# Mutating a nanobody against a Chryseobacterium GLPGLI family protein

The target is a GLPGLI family protein from Chryseobacterium.

Target sequence: MNKIFFFILFSISLFFNAQQIHVRYLKVLSSFATTHEDLYIKNNQVISIQDSIITQNKLTDSWTMAVNIDNGKKPPKQYYVSDLSKDKSKDFFFTSNVDSRSFFIYDKVDQPNWKIEENQTKTIAGYKCIKATGVFRGSNITAYFTKDLPYSAGPFKFYGLPGLILDIRVDNMDHEIWKAEKVTVDDKKSIVYKPQFLKNEKISLKDYVEVKEAHLNSLFKKVSDALPTSGGKITVQNNQRFTVEQKYEWE

Starting nanobody sequence: QVQLQESGGGLVQPGGSLRLSCAASGFTLGMFAMSWVRQAPGEGREWVSGISGDGKYMDYADSVKGRFTIARDNVKNTLYLLMDSLKSDDTAVYYCAKISRLLDDEEPSYRVSWGQGTQVTVSS

This is the structural model for those sequences.
């Protein structure tokens, strides 16, 4: 009799432990352009999904936002697939588009050497968060994480704190900012944690970075070639990465 | 210690062209969105064009689309506004602006750093 009741209670507890966490981040692309990124966590699986819809805000007189405009052709969403591994180096599989090409890339991402500042706190999406600082691929980053959601995860490729990252940004940039707008602890949406990207080109991280940089350089050249030449030739150039991944392990 | 210095304004006939430059110092241009803003005599300030730090996101006021081109040179730390097919309605002081969105615990707000402006006059 007691063994039967214990077994039933244990089985019911196992069903209630399969919660899905959802975080909706505002991702800031510039002072006038934003998108969203949705992080899902269940059964030690992690997926972060960057939306393809970009909201642009025109500044008017007095510098107030006037209109949110959904601008241009909708590209495919970007996916970042990982897990809750506690290793100091974590496997990520992600998708990206460069020009008209769609890629599928494996990336082994080292855990940042986080400095946790227990005395620096703020509330984000209703959670008490603690400040942490670190370096990620050449960027100085500041994160706020909550111990109340004990998942070593975040948007993009961020992880390695003893709690869920609800705000993370590159210091001294007005872009590469993720700030949680909403957290749902028992999310009911059906999520595929290991999507098949069968139409994407499989490419190494190093080759992907080379393709991406060659494309960016070609865009600057196209802009330079299209500029009016009356009054002299203007050449516009770019000589560094103004993104969160400024430096890679082979550099 | 952010400094923005506009140049390239002047007097031009309708249908003419001008090239405005904004030399930036005290910050790295590619880390911030930049804008051109103009103010005609007796008018409020009008946003003209903006470009994101990475150069991927550009937009223009409807009144200047197809005539004006924004560009940034991250090596020279310089912002440009290339103006074609100028009209008398384009007569204004043109300002370079660094616009930062504040996302702390407060509601979203903006911090703006301005240049001194450069006069553009379009007259027949």
């Amino acid at each position: 009799m007691n063994k039967i009741f214990f077994f039933i209670l244990f089985s019911i507890s196992l069903f209630f432990n399969a919660q899905q966490i959802h975080v909706r981040y505002l991702k800031v692309l510039s002072s006038f352009a934003t998108t969203h990124e949705d992080l899902y966590i269940k059964n030690n699986q992690v997926i972060s999904i960057q939306d393809s819809i970009i909201t642009q805000n025109k500044l008017t007189d007095s510098w107030t936002m006037a209109v949110n405009i959904d601008n241009g052709k909708k590209p495919p969403k970007q996916y970042y697939v990982s897990d809750l591994s506690k290793d100091k180096s974590k496997d990520f599989f992600f998708t990206s588009n460069v020009d008209s090409r769609s890629f599928f890339i494996y990336d082994k991402v080292d855990q940042p050497n986080w400095k946790i500042e227990e005395n620096q706190t703020k509330t984000i999406a209703g959670y008490k968060c603690i400040k942490a600082t670190g370096v990620f691929r050449g960027s100085n980053i500041t994160a706020y994480f909550t111990k109340d959601l004990p998942y070593s995860a975040g948007p993009f490729k961020f992880y390695g704190l003893p709690g869920l990252i609800l705000d993370i940004r590159v210091d001294n940039m007005d872009h590469e900012i993720w700030k949680a707008e909403k957290v749902t602890v028992d999310d009911k949406k059906s999520i595929v944690y290991k999507p098949q990207f069968l139409k994407n080109e499989k490419i190494s991280l190093k080759d992907y970075v080379e393709v991406k940089e060659a494309h960016l350089n070609s865009l600057f050249k196209k802009v330079s070639d299209a500029l009016p030449t009356s009054g002299g030739k203007i050449t516009v150039q770019n000589n560094q990465r103004f993104t969160v991944e400024q430096k890679y392990e082979w550099e | 210690q952010v400094q923005l210095q506009e140049s390239g304004g002047g007097l031009v006939q309708p249908g003419g062209s001008l090239r405005l430059s904004c030399a930036a110092s005290g910050f790295t241009l590619g880390m911030f969105a930049m804008s051109w803003v103009r103010q005609a005599p007796g008018e409020g300030r009008e946003w003209v064009s903006g470009i994101s730090g990475d150069g991927k996101y550009m937009d223009y006021a409807d009144s200047v689309k197809g005539r004006f081109t924004i560009a940034r040179d991250n090596v020279k730390n310089t912002l440009y506004l290339l103006m074609d097919s100028l009209k008398s309605d384009d007569t204004a002081v043109y300002y370079c602006a660094k616009i930062s969105r504040l996302l702390d615990d407060e509601e979203p707000s903006y911090r703006v750093s301005w240049g001194q402006g450069t006069q553009v006059t379009v007259s027949s």

Every structure and binding effect described here is computed, not measured.

Trial 1. In the starting design, our first parent, CDR1 Met31 rests against target Met173 and Phe242 and shares a backbone hydrogen bond with Asp174, while CDR2 Asp54 grazes target Leu216 and Phe242. For p.Met31Asn + p.Asp54Asn, the predicted binding verdict is unfavorable. No reliable pose emerges, so the cost could lie in lost methionine packing, lost charge or both.

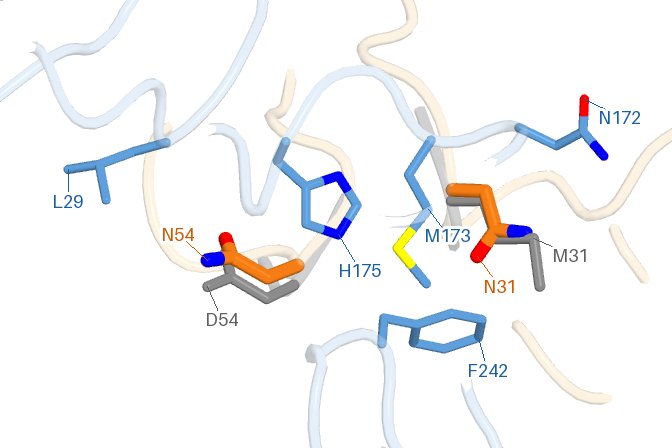
The sites of p.Met31Asn + p.Asp54Asn, with old side chains in gray, new ones in orange and target residues, including Met173 and Phe242, in blue. The close-ups each come from a single predicted structure, whose polar contacts are dashed; some don't hold up in repeat predictions, and the text doesn't count them.

Trial 2. The mutations p.Gly50Tyr + p.Asp59Gln + p.Leu103Glu span CDR2 and CDR3. Gly50 brushes target Phe32, Asp59 skims target Gln56 and Lys58, and Leu103 lies against target Val28 and Ile177, its backbone hydrogen-bonded to Lys179. The set appears to impair predicted binding severely. The model cannot place this variant with confidence, but tyrosine may crowd position 50, and glutamate may suit leucine's nonpolar neighbors poorly.

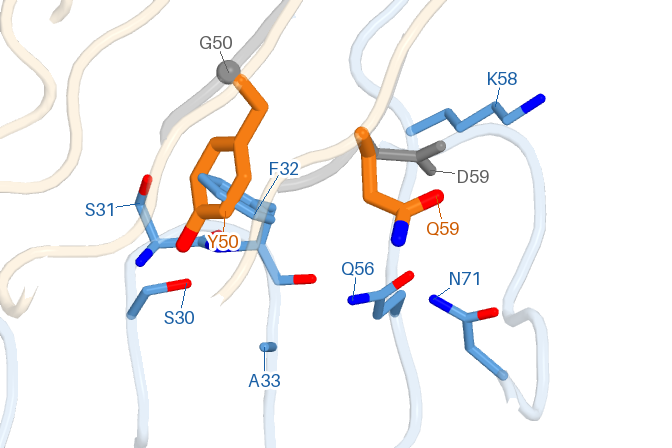
The mutations p.Asp59Gln + p.Gly50Tyr, laid onto the parent's pose near target Phe32, Gln56 and Lys58.

Trial 3. Next, p.Gly50Asp + p.Arg101Ser + p.Leu103Phe revisits Gly50 and Leu103 and changes CDR3 Arg101, which touches target Ser31. The binder is expected to bind about as tightly, so the parent stays. Asp50 meets target Phe32, Ser101 still touches target Ser31, and Phe103 contacts target Leu26 and Val28 while keeping the backbone bond. Any gain may be offset in the framework, where Asp73 and Asn74 lose contacts with target Val236, Gln237 and Asn238.

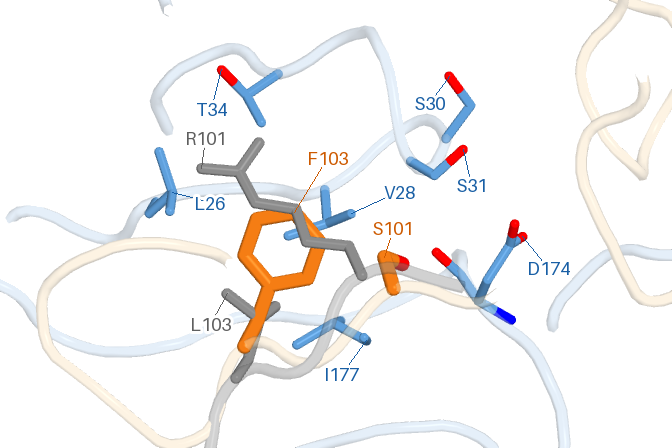
The mutations p.Leu103Phe + p.Arg101Ser beside target Leu26, Val28 and Ser31.

Trial 4. CDR2 Met58 grazes target Gln56, while CDR3 Arg101 and Tyr110 lean on target Ser31 and Leu59, respectively. Following p.Met58Gly + p.Arg101Lys + p.Tyr110Phe, predicted binding is sharply reduced, with no dependable pose. Glycine may loosen CDR2, although the two conservative mutations could also contribute.

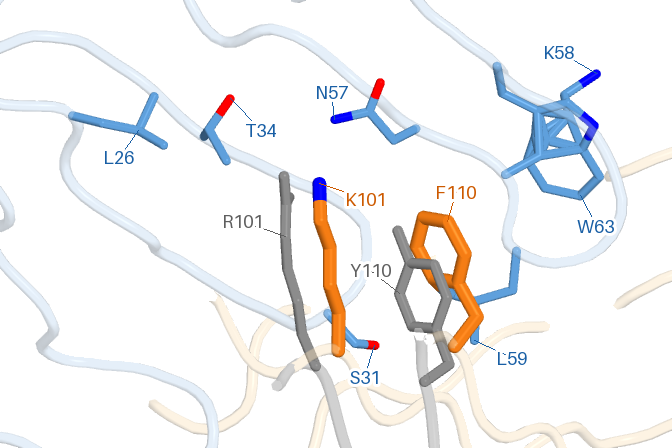
The mutations p.Arg101Lys + p.Tyr110Phe with target Ser31, Leu59 and Trp63.

Trial 5. The pair p.Met31Leu + p.Asp54Leu returns to Met31, against target Met173 and Phe242, and Asp54, at the fringe of that phenylalanine. The predicted verdict is strongly unfavorable. No trustworthy pose is available to explain it, but a nearby aromatic ring does not seem reason enough to put leucine at both sites.

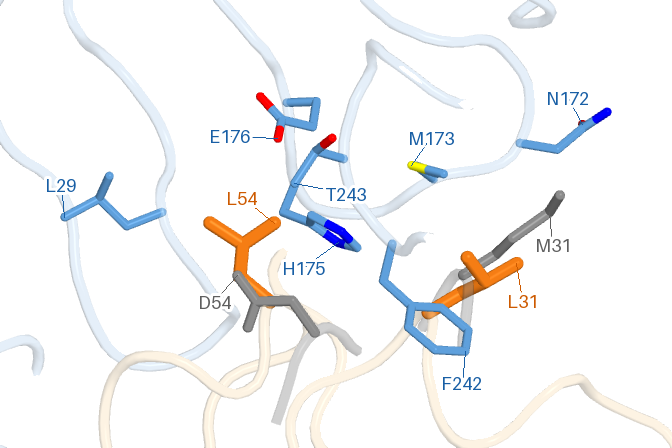
The mutations p.Met31Leu + p.Asp54Leu with target Met173, His175 and Phe242.

Trial 6. The binder's Phe32, in CDR1, sits against target Asp174, and its Ile51, in CDR2, just reaches the target's own Phe32. In the model, p.Phe32Tyr + p.Ile51Met appears to impair binding. The pose is uncertain; the added hydroxyl or the more flexible methionine might disturb how these loops sit.

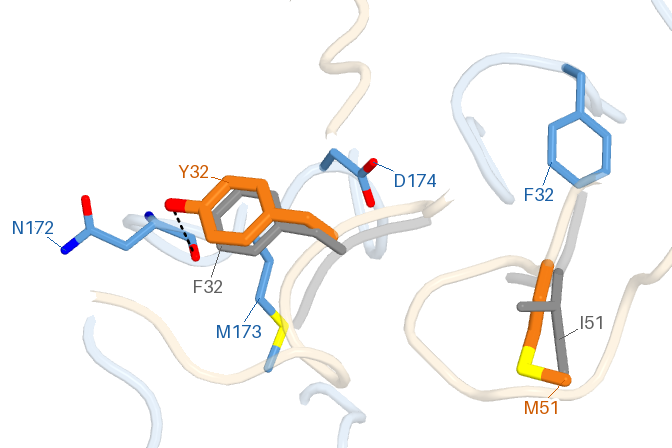
The mutations p.Phe32Tyr + p.Ile51Met with target Phe32, Met173 and Asp174.

Trial 7. Both mutations in p.Leu29Phe + p.Ala33Ser fall in CDR1. Leu29 has no lasting target contact, while Ala33 touches target Phe32 and hydrogen-bonds through its backbone to Asp174. The binder is expected to bind much more tightly and becomes the parent. Ser33 keeps that bond and adds hydrogen bonds to target Asp174 and the backbone of target Ser31, although binder Thr28, Arg101 and Leu103 lose some packing. A small hydroxyl between polar partners plausibly explains the gain, but the binder's Phe29, still without steady contact, could help by shaping the loop.

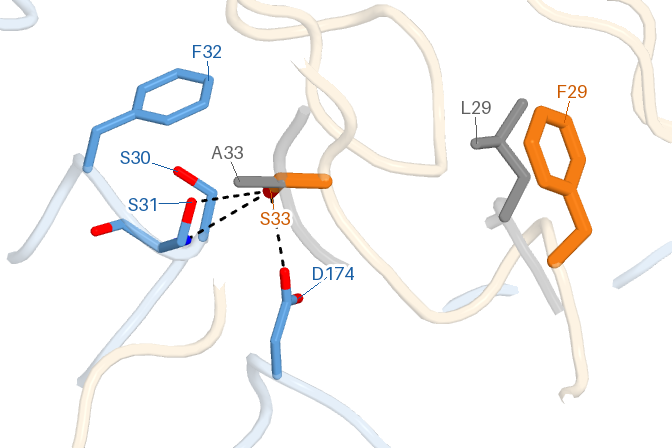
The mutations p.Ala33Ser + p.Leu29Phe with target Ser31, Phe32 and Asp174.

Trial 8. The parent's Gly50 and Met58 both brush target Phe32, and CDR3 Pro108 skims target Thr60. Following p.Gly50Leu + p.Met58Phe + p.Pro108Asn, predicted binding falls steeply, and no convincing pose is found. Two bulkier side chains may crowd the same target ring, while losing proline may slacken CDR3.

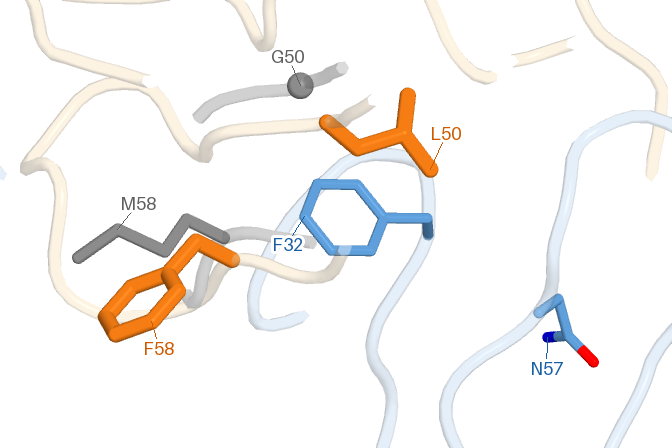
The mutations p.Gly50Leu + p.Met58Phe with target Phe32 and Asn57.

Trial 9. The pair p.Met31Asn + p.Leu103Val replaces Met31, which contacts target Met173 and Phe242 and bonds through its backbone to Asp174 and His175, and Leu103, whose backbone bonds to target Lys179. The predicted verdict is favorable, and both mutations carry forward. Asn31 gives up target Phe242 but keeps the other contacts and adds a hydrogen bond to the backbone of target Asn172. Val103 retains its backbone bond, binder Arg101 gains packing with target Val28 and Thr34, and binder Asp104 nears the like-charged target Asp167. The new bond and packing may outweigh that repulsion. Asn31 also featured in trial 1, so its value may depend on the parent or the accompanying mutation.

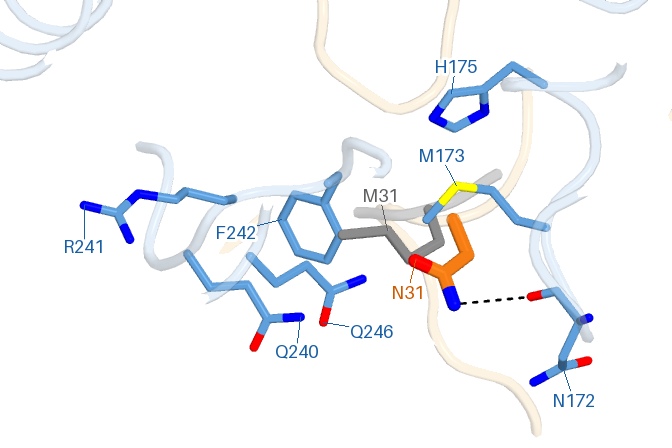
The mutation p.Met31Asn among target Asn172, Met173, His175 and Phe242.

Trial 10. The binder's Asn31 now bonds along target Asn172 to His175, and CDR2 Tyr57 lies against target Leu29 and Phe32. The pair p.Asn31Asp + p.Tyr57His appears to impair predicted binding severely. Without a reliable pose, the reasons are tentative: aspartate lacks the amide's hydrogen-bond donor and brings negative charge near target Asp174, while histidine offers less nonpolar surface.

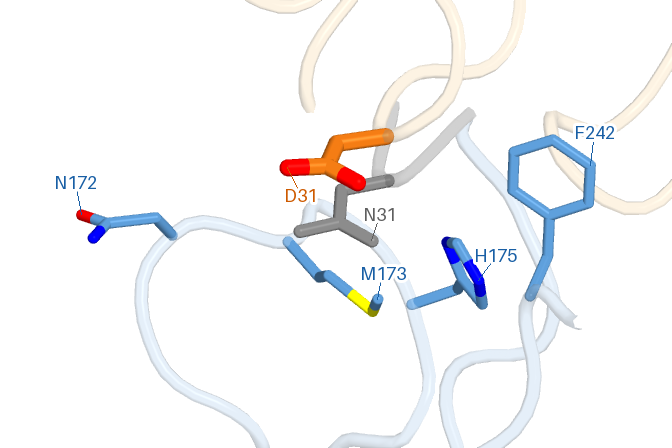
The mutation p.Asn31Asp with target Asn172, Met173 and His175.

Trial 11. In the parent, Met58 grazes target Phe32 and Val103 holds the backbone bond to target Lys179. With p.Met58Trp + p.Val103Gln, the binder is expected to bind far less tightly. The pose shifts, Trp58 still only grazes the same ring, and Gln103 loses the bond, merely skimming target Lys122 and Arg169. Binder Asp73 and Arg101 lose packing too, suggesting that one or both larger side chains unsettle the wider interface.

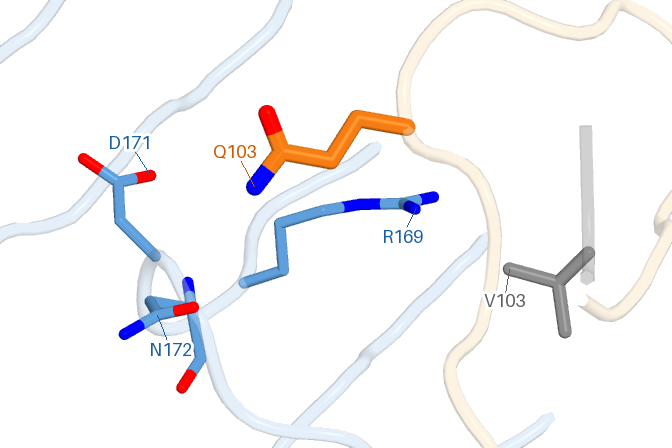
The mutation p.Val103Gln near target Arg169, Asp171 and Asn172, with the parent laid onto the variant's pose.

Trial 12. The set p.Met58Ile + p.Arg111Asp + p.Val112Glu changes Met58, at the edge of target Phe32, and two CDR3 residues with no lasting target contact. Predicted binding is enhanced, making this the parent. Ile58 hydrogen-bonds through its backbone to target Gln56, binder Asp59 meets target Lys58, and binder Pro108 settles against target Ser31 and Leu59. Meanwhile, binder Arg19 loses its bonds to target Gly231 and Gly232, and binder Arg101 leaves target Thr34. Beta-branched isoleucine may steady its strand, though Asp111 and Glu112, still without steady contacts, could act indirectly.

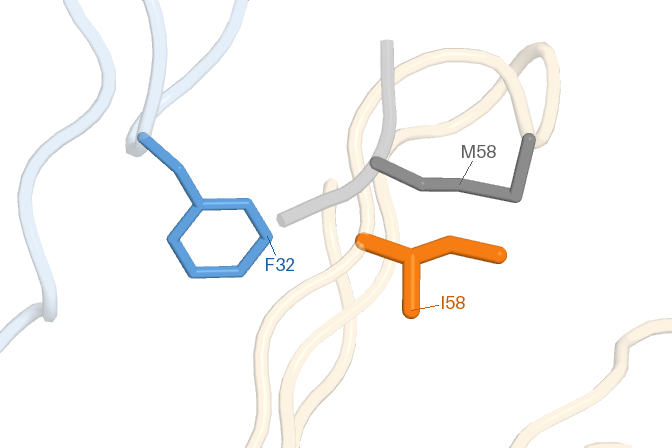
The mutation p.Met58Ile beside target Phe32.

Trial 13. This parent's Asn31 bonds to target Asn172, Asp174 and Gln240, while its Gly53 brushes target Phe242 and its Asp54 rests on that ring. For p.Asn31Gln + p.Gly53Trp + p.Asp54Lys, the predicted verdict is strongly unfavorable. No credible pose results; a longer amide, added bulk and a reversed charge may be too much for this closely fitted patch.

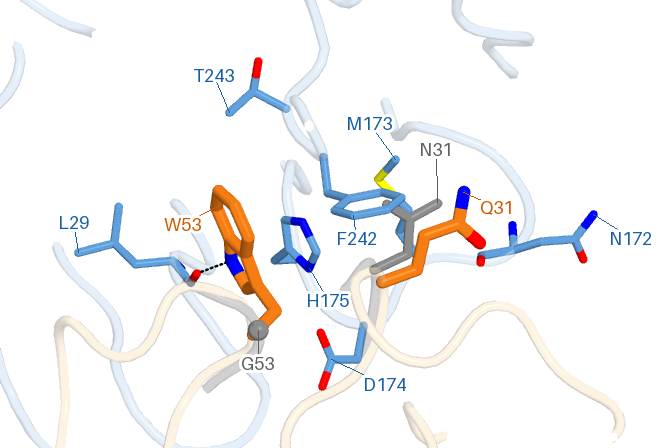
The mutations p.Asn31Gln + p.Gly53Trp with target Asn172, Asp174 and Phe242.

Trial 14. In CDR3, Ile99 contacts target Ser31, Phe32 and Leu59, and Arg101 lies along target Val28 and Ile177. The pair p.Ile99Tyr + p.Arg101Val appears to have little effect on predicted binding, and the parent is kept. Tyr99 retains the same partners, Val101 meets target Asn172, and the backbone of binder Leu102 bonds to target Arg169. These gains may be balanced by packing lost from binder Asp59 and Pro108 to target Lys58 and Leu59.

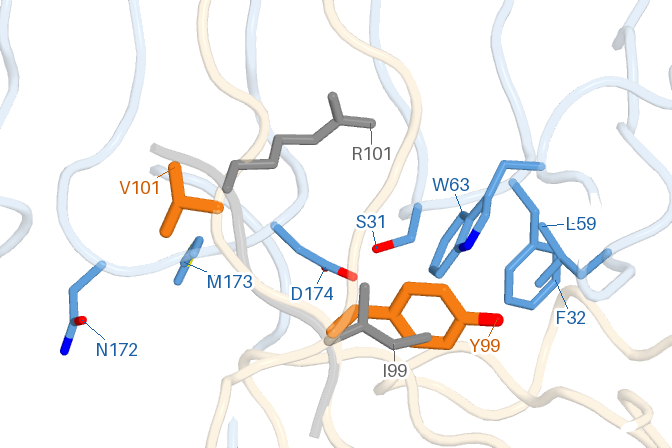
The mutations p.Ile99Tyr + p.Arg101Val with target Ser31, Phe32, Leu59 and Asn172.

Trial 15. Binder Phe32 covers target Asn172 to Asp174, binder Tyr57 contacts target Leu29, Ala33 and Ile54, and CDR3 Glu106 forms a salt bridge with target Lys179. With p.Phe32Asn + p.Tyr57Val + p.Glu106Tyr, the binder is expected to bind less tightly. Asn32 hardly reaches target Asp174, Val57 shifts to target Phe32, and Tyr106 trades the salt bridge for packing against target Ile177 and Lys179. Binder Ile58 also loses its backbone bond. Reduced aromatic coverage and the missing charge pair are both plausible causes.

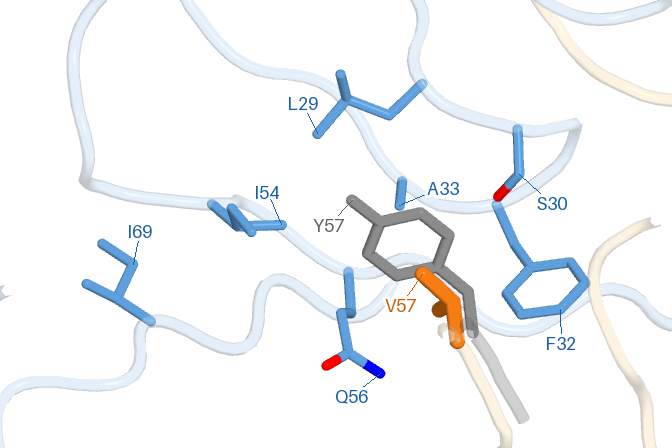
The mutation p.Tyr57Val among target Leu29, Phe32, Ala33 and Ile54.

The best design overall comes from trial 12 and is predicted to bind far better than the start, with a confidently modelled interface. It carries p.Leu29Phe + p.Met31Asn + p.Ala33Ser + p.Met58Ile + p.Leu103Val + p.Arg111Asp + p.Val112Glu.

Final sequence: QVQLQESGGGLVQPGGSLRLSCAASGFTFGNFSMSWVRQAPGEGREWVSGISGDGKYIDYADSVKGRFTIARDNVKNTLYLLMDSLKSDDTAVYYCAKISRLVDDEEPSYDESWGQGTQVTVSS

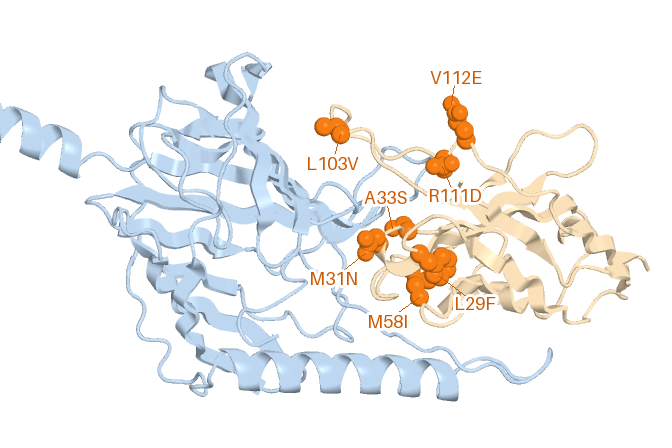
The final complex, with the target in pale blue, the binder in pale orange and side chains that differ from the start as orange spheres.

What does this target want? The predictions favor a CDR1 that hydrogen-bonds around target Asp174, with a short neutral amide at binder position 31, phenylalanine at 32 and a small hydroxyl at 33. In CDR2 they favor Tyr57 against the target's nonpolar Leu29, Ala33 and Ile54, followed by isoleucine at binder position 58. In CDR3, position 99 accepts isoleucine or tyrosine, 103 suits a nonpolar side chain, and acidic Asp104 and Glu106 pair with target Lys122 and Lys179. The framework also carries the interface, with Trp47 on target Lys58 and Leu59, and Asp73 to Val75, Tyr80 and Leu82 along the target stretch from Leu227 to Asn239.

The predictions disfavor variants with tyrosine or leucine at binder position 50, glycine or an aromatic ring at 58, glutamate or glutamine at 103, or replacements for binder Phe32, Asp54 or Tyr57. Because every trial combines mutations, each of these preferences remains an inference.